Substitutions in an antibody Fv directed at a DUF2190 family protein

The surface that the Fv covers on its target, a DUF2190 family protein from Oscillospiraceae, is a patch of loops and strands where acidic side chains mix with an arginine, a tyrosine and several nonpolar residues. All structures and binding effects described here come from computation, and none has been measured at the bench.

Target sequence: MAEFVQKGESLNYRNEGSELIRYGEVVVLEERIGVAGIDIPAGSLGTVGVSGVYEMPAETGTAFQMGQTLWWDAENKRLTATKAASGAILAGYAAEAKAAESAAALCKL

Starting Fv: VH: QVQLQESGAGLVKPSETLSLTCGVAGGSGGRGLLSWIRQPPGKGLEWIGEIHENGGAYYNPSLKSRVTISVDTSKSQFSLKLSSVTAADTAVYYCARFEHTISDYLGFAYWGQGTLVTVSS VL: DIQMTQSPSILSASVGDRVTITCRASQSIKKYLAWYQQKPGKAPTLVIYDADKLYSGVPSRFSGTESGTEFTLTISSLQPDDFATYYCQQHANFPLTFGQGTKLEIK

This is the structural model for those sequences.
Amino acid sequence: MAEFVQKGESLNYRNEGSELIRYGEVVVLEERIGVAGIDIPAGSLGTVGVSGVYEMPAETGTAFQMGQTLWWDAENKRLTATKAASGAILAGYAAEAKAAESAAALCKL
Amino acid sequence: QVQLQESGAGLVKPSETLSLTCGVAGGSGGRGLLSWIRQPPGKGLEWIGEIHENGGAYYNPSLKSRVTISVDTSKSQFSLKLSSVTAADTAVYYCARFEHTISDYLGFAYWGQGTLVTVSS
Amino acid sequence: DIQMTQSPSILSASVGDRVTITCRASQSIKKYLAWYQQKPGKAPTLVIYDADKLYSGVPSRFSGTESGTEFTLTISSLQPDDFATYYCQQHANFPLTFGQGTKLEIK
């Protein structure tokens, strides 16, 4: 049995790290990502957006096609079309095509 | 392309409330956060606090008990209130917007011209 | 709070000189540092962001460096327009803090 709580377009998120998370920053939620909707100081509760289309840093040298599954490369802090062999982080899918030389892409979460 | 302008009374009596408004014009690409920053005459800069358009605000702990920052998105205006002022609060007050791109933090790229507020009996 | 300590407080120099202003953070701030220029009666203007990147429209004679918690602003050949007060500022954590400033004066 399940009960409706909210639409879930944003989630509460506590910054348990030691550094300020600036609004617009990509936040790793174990196996998924969110985008900070406000500045979230260390130890503070804030919100992360988990639905919608976001413009994000992306790998160069690889084109994306609309609807292609995208992964978050946490080491390089960018979108990649390549699923890591372990510890993969799902970003979403490409909301439009990305040319190989472009360093940014639209990602639907 | 963002233009910021502070306004409000330039003279405030001790123990009263300093009240300023920052008008924001122009605005494609508004990923910035608005901060209030002050500078006593001949001295350095002090960050007072910041606010996001949704009303989330953060304040310098040194001023937290006396400061409120608010936003009226319908008028594209931000306001600062500082209660219980003393001569130490005499300063030029700036509103400024912290900017970033998807990759870089740019810092305070846009500043108002500043307004002097004098606290005097 | 992260304290930013600038040196020197006042620097006298002549047009054409190479000058360096130093800013030290009380703890690691990575590259989360900006430099501002302020002329009398005016608001600060952004010069350097991310410790070493030149802001749009700023002359290439300005540069920044980072080594650990020490940051520098260098002007390779001073011009008359460069005599001003300079501030560093960190945004690694709240509260955001500025250095005390360095006044660059004509000798």
């Amino acid at each position: 049995m399940a009960e409706f709580v909210q639409k879930g377009e944003s989630l509460n998120y506590r910054n348990e790290g030691s550094e300020l998370i600036r609004y617009g920053e990509v936040v790793v939620l174990e196996e998924r990502i969110g985008v900070a909707g406000i500045d979230i100081p260390a130890g503070s509760l804030g919100t992360v957006g988990v639905s919608g289309v976001y413009e994000m840093p992306a790998e160069t040298g690889t084109a994306f096609q609309m609807g292609q599954t995208l992964w978050w490369d946490a080491e390089n802090k960018r979108l990649t079309a390549t699923k890591a062999a372990s510890g993969a982080i799902l970003a979403g899918y490409a909301a439009e095509a990305k040319a190989a030389e472009s360093a940014a892409a639209l990602c639907k979460l | 392309q963002v233009q910021l302008q502070e306004s409000g009374a330039g003279l405030v009596k001790p123990s009263e409330t300093l009240s300023l408004t920052c008008g924001v014009a122009g605005g494609s690409g508004g990923r910035g956060l608005l901060s209030w920053i002050r500078q006593p005459p001949g001295k350095g800069l002090e960050w007072i606090g910041e606010i996001h358009e949704n009303g989330g605000a953060y304040y310098n702990p040194s001023l937290k008990s006396r400061v409120t920052i608010s936003v009226d998105t319908s008028k594209s205006q931000f306001s600062l209130k500082l209660s219980s002022v003393t001569a130490a609060d005499t300063a030029v007050y700036y509103c400024a917007r912290f900017e970033h791109t998807i990759s870089d933090y740019l810092g305070f790229a846009y500043w108002g011209q500043g307004t002097l507020v004098t606290v005097s009996s | 709070d992260i304290q930013m300590t600038q040196s020197p407080s006042i620097l006298s120099a002549s047009v054409g000189d190479r000058v360096t202003i130093t800013c030290r953070a009380s703890q690691s701030i990575k590259k989360y540092l900006a430099w501002y220029q302020q002329k009398p009666g005016k608001a600060p203007t952004l010069v350097i962001y991310d410790a070493d990147k030149l802001y749009s429209g700023v002359p290439s004679r300005f540069s920044g460096t980072e080594s650990g918690t020490e940051f520098t602003l260098t002007i390779s050949s001073l011009q008359p327009d460069d005599f001003a007060t300079y501030y560093c500022q960190q945004h690694a954590n709240f509260p955001l803090t500025f250095g005390q400033g360095t006044k660059l004066e004509i000798k």

Binder residues are marked HC (heavy chain) or LC (light chain), and unmarked numbered residues belong to the target. Numbering runs sequentially along each chain and follows no antibody scheme. Each step is compared with the parent, the best design up to that point.

In the first step, LC Phe94 to Leu gives a better predicted binder and is carried forward. The phenylalanine in CDR-L3 lies against target Leu20, Asp39 and Pro41, whereas leucine keeps only the nonpolar partners. Elsewhere, HC Tyr58 gains contact with Ile38, and HC Tyr105 forms a hydrogen bond to the Glu25 backbone. The smaller side chain may let the neighbouring loops settle more closely.

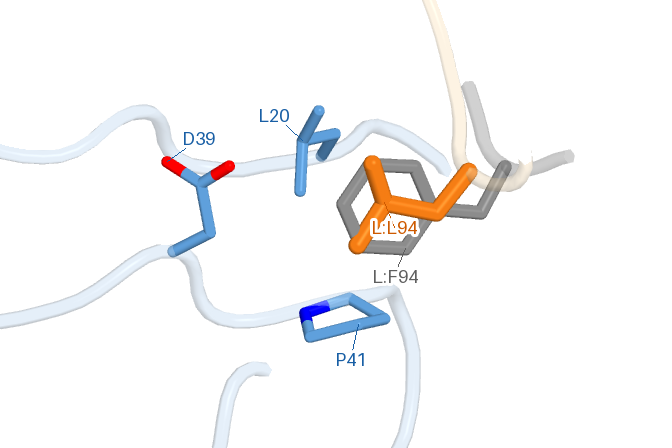
LC Phe94 to Leu, with the old side chain in gray, the new one in orange, and target Leu20, Asp39 and Pro41 in blue. These views use one predicted model apiece and draw its polar contacts as dashes; the text goes by what most predictions agree on, which may be fewer bonds.

HC Glu50 to Arg is expected to reduce affinity greatly, so the parent stays. This CDR-H2 glutamate sits against the like-charged target Asp39, which makes a positive replacement look attractive, yet the variant cannot be placed reliably on the target. The glutamate forms a salt bridge with Arg22 in the starting model, so an arginine here may crowd or repel that residue.

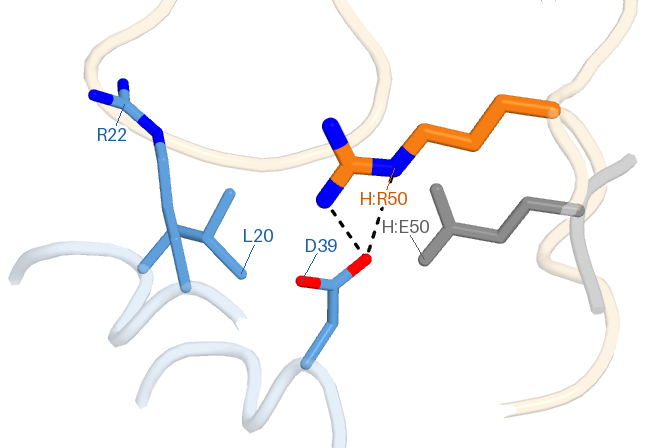
HC Glu50 to Arg beside target Leu20, Arg22 and Asp39.

HC Tyr105 to Trp leaves predicted affinity about the same and is not kept. The CDR-H3 tyrosine rests against target Arg22 and hydrogen bonds to the backbone of Tyr23 and Glu25. Tryptophan retains only the Arg22 contact, suggesting that an aromatic face against the arginine matters more than those bonds.

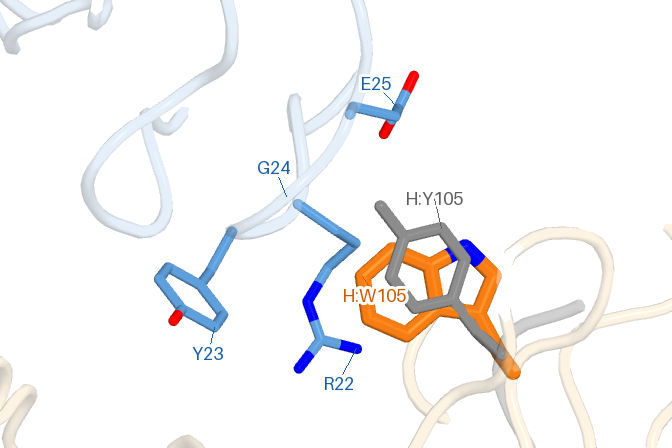
HC Tyr105 to Trp with target Arg22, Tyr23, Gly24 and Glu25.

With LC Asn93 to Ile, the Fv is expected to be a much weaker binder, and the substitution is dropped. The CDR-L3 asparagine only grazes target Leu20 in the parent, and the variant has no dependable bound model. Although the asparagine bonds to the Ser18 backbone in the starting design, the parent's contacts do not explain so large a loss.

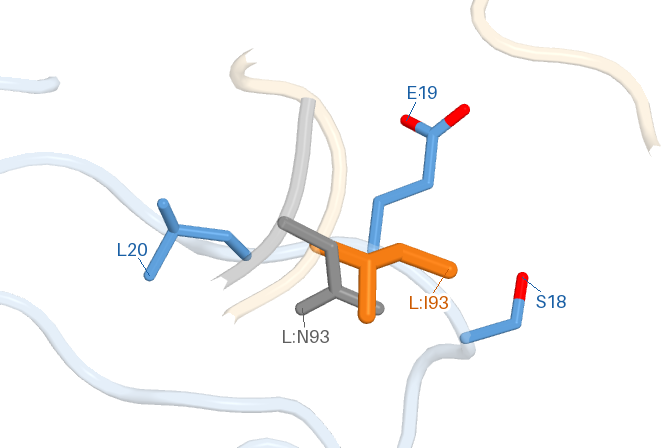
LC Asn93 to Ile near target Ser18, Glu19 and Leu20.

HC Tyr105 to Thr makes a far poorer predicted binder and is discarded. No convincing bound arrangement emerges. Threonine keeps a hydroxyl but is probably too short to cover target Arg22 as the tyrosine ring does.

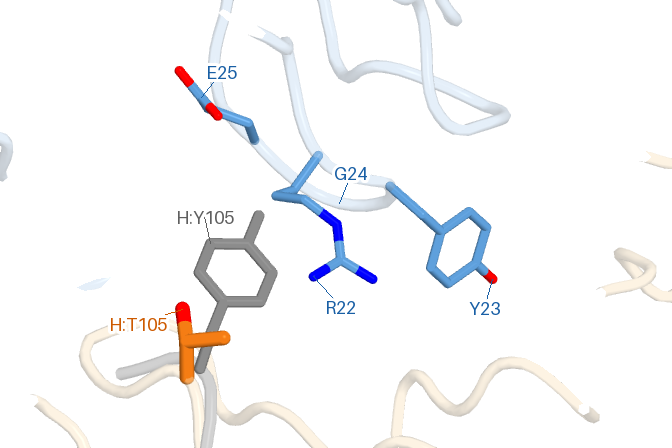
HC Tyr105 to Thr, laid onto the parent's pose, with target Arg22, Tyr23, Gly24 and Glu25.

After HC Asn54 to Thr, predicted binding is essentially unchanged, and the parent is retained. The asparagine in CDR-H2 brushes target Gly37 and Ile38, while threonine brushes only Ile38. Either small polar residue appears acceptable at this edge of the interface.

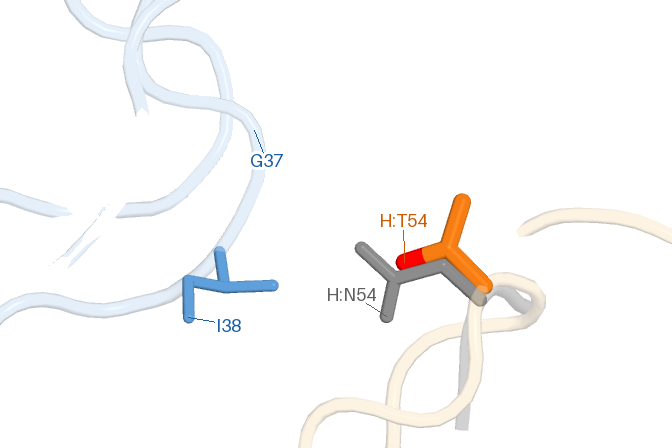
HC Asn54 to Thr next to target Gly37 and Ile38.

HC His52 to Asp is expected to reduce affinity and is not adopted. The CDR-H2 histidine contacts target Tyr23 and Ile38 and hydrogen bonds to the Asp39 backbone. Aspartate keeps only Ile38, and HC Tyr58 also loses its packing and hydrogen bond with Asp39. Another negative charge is probably unwelcome near Asp39 and HC Glu50.

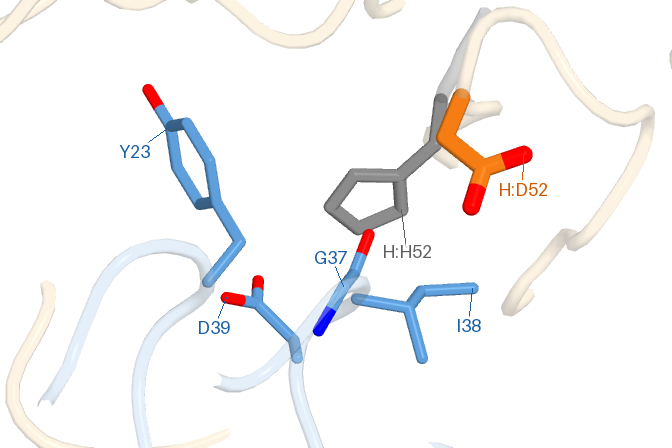
HC His52 to Asp among target Tyr23, Gly37, Ile38 and Asp39.

The variant carrying HC Tyr105 to Met is expected to be a far weaker binder and is set aside. Methionine touches target Arg22 and Glu25 without the tyrosine's backbone bonds, the Fv shifts on the target, and LC His91 loses its hydrogen bond to Arg22. Because tryptophan is tolerated while threonine and methionine are not, the likely requirement is a flat aromatic ring, a good partner for arginine's guanidinium group.

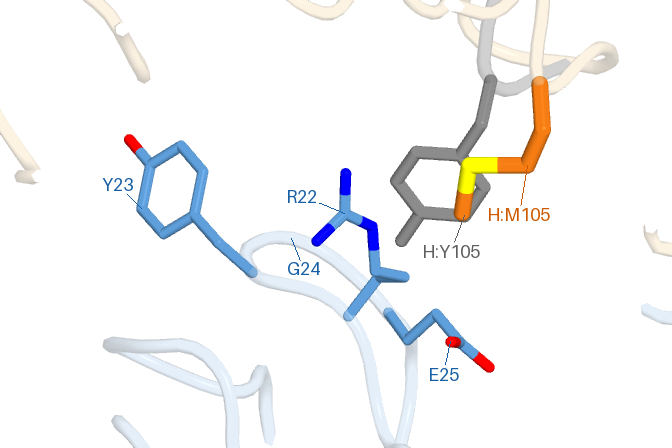
HC Tyr105 to Met alongside target Arg22, Tyr23, Gly24 and Glu25.

HC Phe98 to Ile yields a poorer predicted binder, leaving the parent in place. The phenylalanine is another CDR-H3 ring against target Arg22, and isoleucine makes no lasting target contact. LC Tyr32 and LC His91 now pack against the arginine, but HC Tyr58 loses its hold on Asp39 and HC Tyr105 its bond to the Tyr23 backbone. The new packing apparently cannot replace the ring.

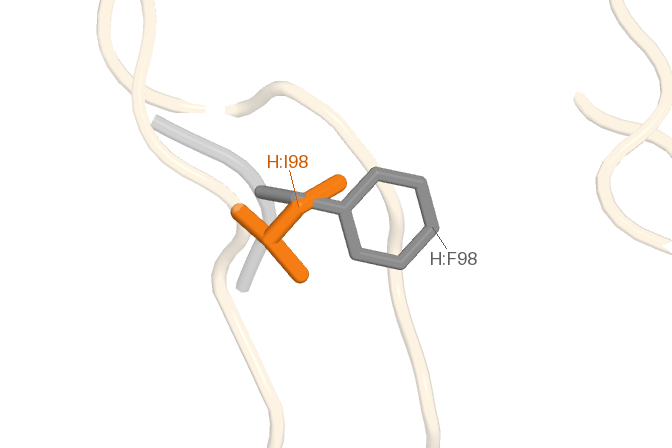
HC Phe98 to Ile, with the parent laid onto the variant's pose and no target residue close enough to draw.

HC Tyr58 to Leu is expected to enhance affinity, and this variant becomes the parent. The CDR-H2 tyrosine spans target Ile38, Asp39 and Pro41 and bonds to the Asp39 backbone, whereas leucine simply rests against Asp39. A compact side chain may fit this loop more easily, but the contacts alone do not account for the gain.

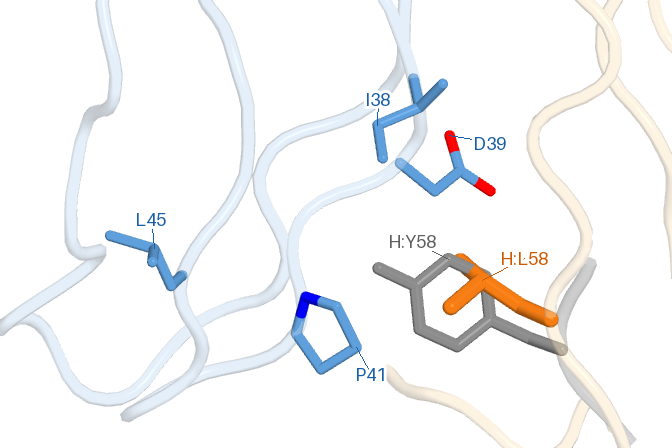
HC Tyr58 to Leu with target Ile38, Asp39, Pro41 and Leu45.

LC Ala92 to Phe produces a poorer predicted binder and is not retained. The CDR-L3 alanine makes only glancing contact with target Leu20. Phenylalanine adds packing against Glu19 and a backbone-to-backbone hydrogen bond with Leu20, but the bond from LC His91 to Arg22 disappears. Disturbing the arginine's surroundings may cost more than the added contacts return.

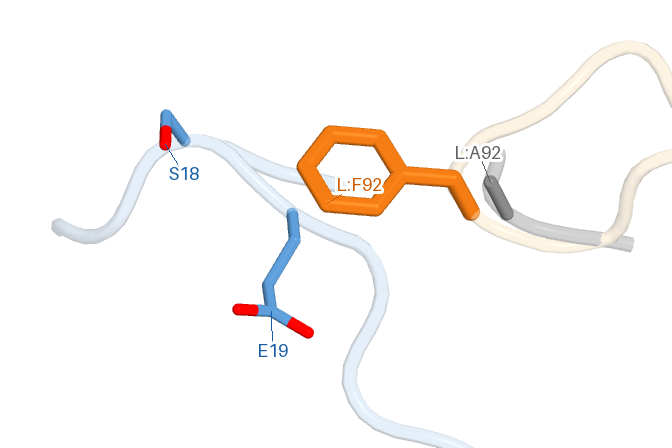
LC Ala92 to Phe beside target Ser18 and Glu19.

HC Glu53 to Leu is about neutral for predicted affinity, so the glutamate stays. Neither residue makes steady contact with the target from this CDR-H2 position. HC Leu58 picks up Ile38, without evident benefit.

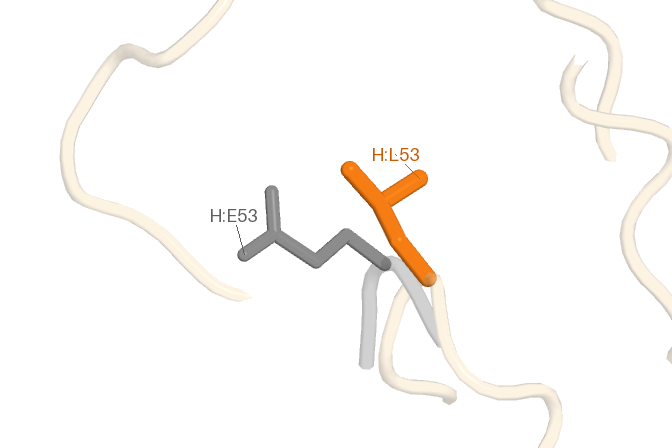
HC Glu53 to Leu, with no target residue near enough to draw.

With HC His52 to Asn, the Fv is expected to be a stronger binder and becomes the new parent. Before this step, the histidine bonds to the target Gly37 backbone and lies against Ile38. Asparagine keeps that bond and packs against Tyr23 instead. Tyr23 also gains hydrogen bonds with the HC Gly32 backbone and with HC Glu53, which now rests against it, while HC Tyr105 gives up its backbone bonds. Asparagine resembles aspartate in size but is neutral and can donate a hydrogen bond, which may explain their opposite outcomes.

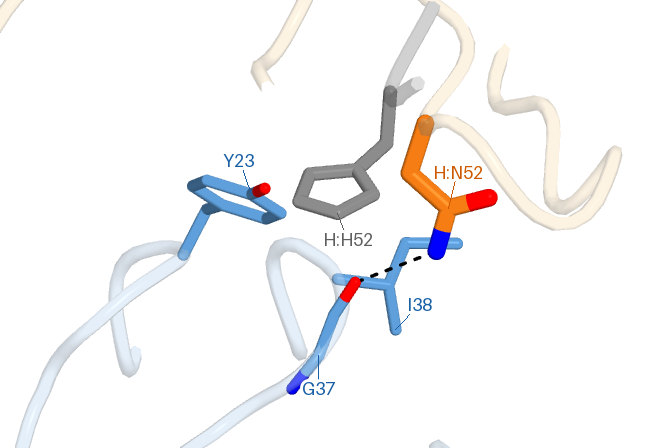
HC His52 to Asn near target Tyr23, Gly37 and Ile38.

LC Leu94 to Phe, which restores the starting residue, is expected to reduce affinity, and leucine is kept. The leucine contacts target Leu20, whereas the ring now contacts Pro41. HC Glu50 gains Ile38 and a bond to the Asp39 backbone, and HC Leu58 reaches Pro41, but HC Gly32 and HC Glu53 both release Tyr23. As in the first step, bulk here seems to affect how the heavy chain sits.

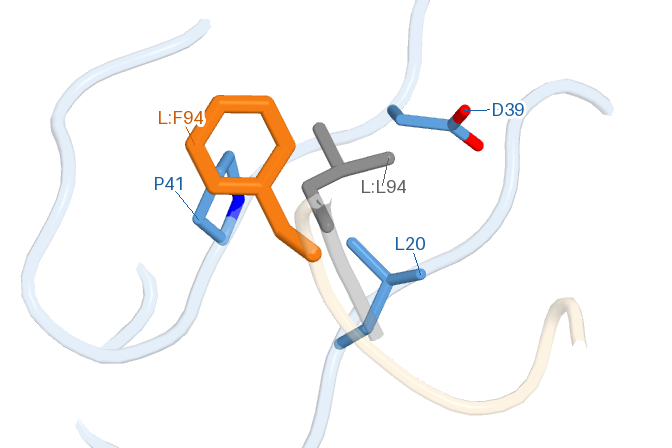
LC Leu94 to Phe with target Leu20, Asp39 and Pro41.

HC Leu33 to Tyr gives a much poorer predicted binder and is rejected. The CDR-H1 leucine sits against target Tyr23, and no trustworthy complex is obtained with tyrosine in its place. There is probably too little room for the larger ring.

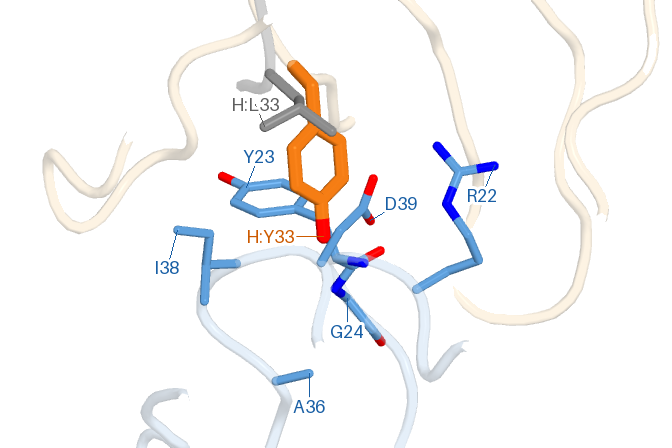
HC Leu33 to Tyr, laid onto the parent's pose, with target residues including Arg22, Tyr23, Ile38 and Asp39.

The best design overall combines LC Phe94 to Leu, HC Tyr58 to Leu and HC His52 to Asn. It is a far better predicted binder than the starting Fv, with moderate confidence in its modelled interface.

Final Fv: VH: QVQLQESGAGLVKPSETLSLTCGVAGGSGGRGLLSWIRQPPGKGLEWIGEINENGGALYNPSLKSRVTISVDTSKSQFSLKLSSVTAADTAVYYCARFEHTISDYLGFAYWGQGTLVTVSS VL: DIQMTQSPSILSASVGDRVTITCRASQSIKKYLAWYQQKPGKAPTLVIYDADKLYSGVPSRFSGTESGTEFTLTISSLQPDDFATYYCQQHANLPLTFGQGTKLEIK

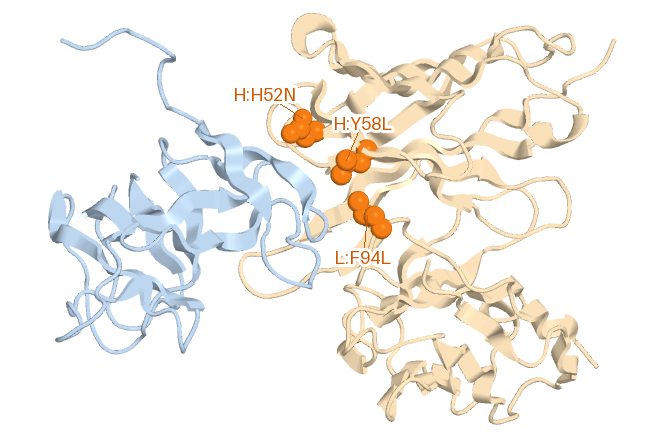
The whole final complex, with the target in pale blue, the binder in pale orange and the side chains that differ from the start as orange spheres.

The predictions favor a binder organized around target Arg22 and Tyr23. Arg22 is best served by aromatic rings, phenylalanine at HC 98 and tyrosine or tryptophan at HC 105, together with a hydrogen bond from LC His91. Tyr23 is best served by leucine at HC 33 and a small neutral amide at HC 52, accompanied by hydrogen bonds from HC Gly32 and HC Glu53. Leucine is preferred to the starting aromatic residues at HC 58, against Ile38 and Asp39, and at LC 94, against Leu20. HC Ile102 covers Glu55, Met56, Pro57 and Ala104, HC His100 contacts Tyr23, and LC Lys30 pairs with Glu19, although no step tests these positions.

The predictions disfavor removing the rings beside Arg22, placing arginine at HC 50 or aspartate at HC 52, adding aromatic bulk at HC 33 or LC 92, and putting isoleucine at LC 93. Every retained substitution makes a side chain smaller, which suggests that on this surface a comfortable fit counts for more than added contact.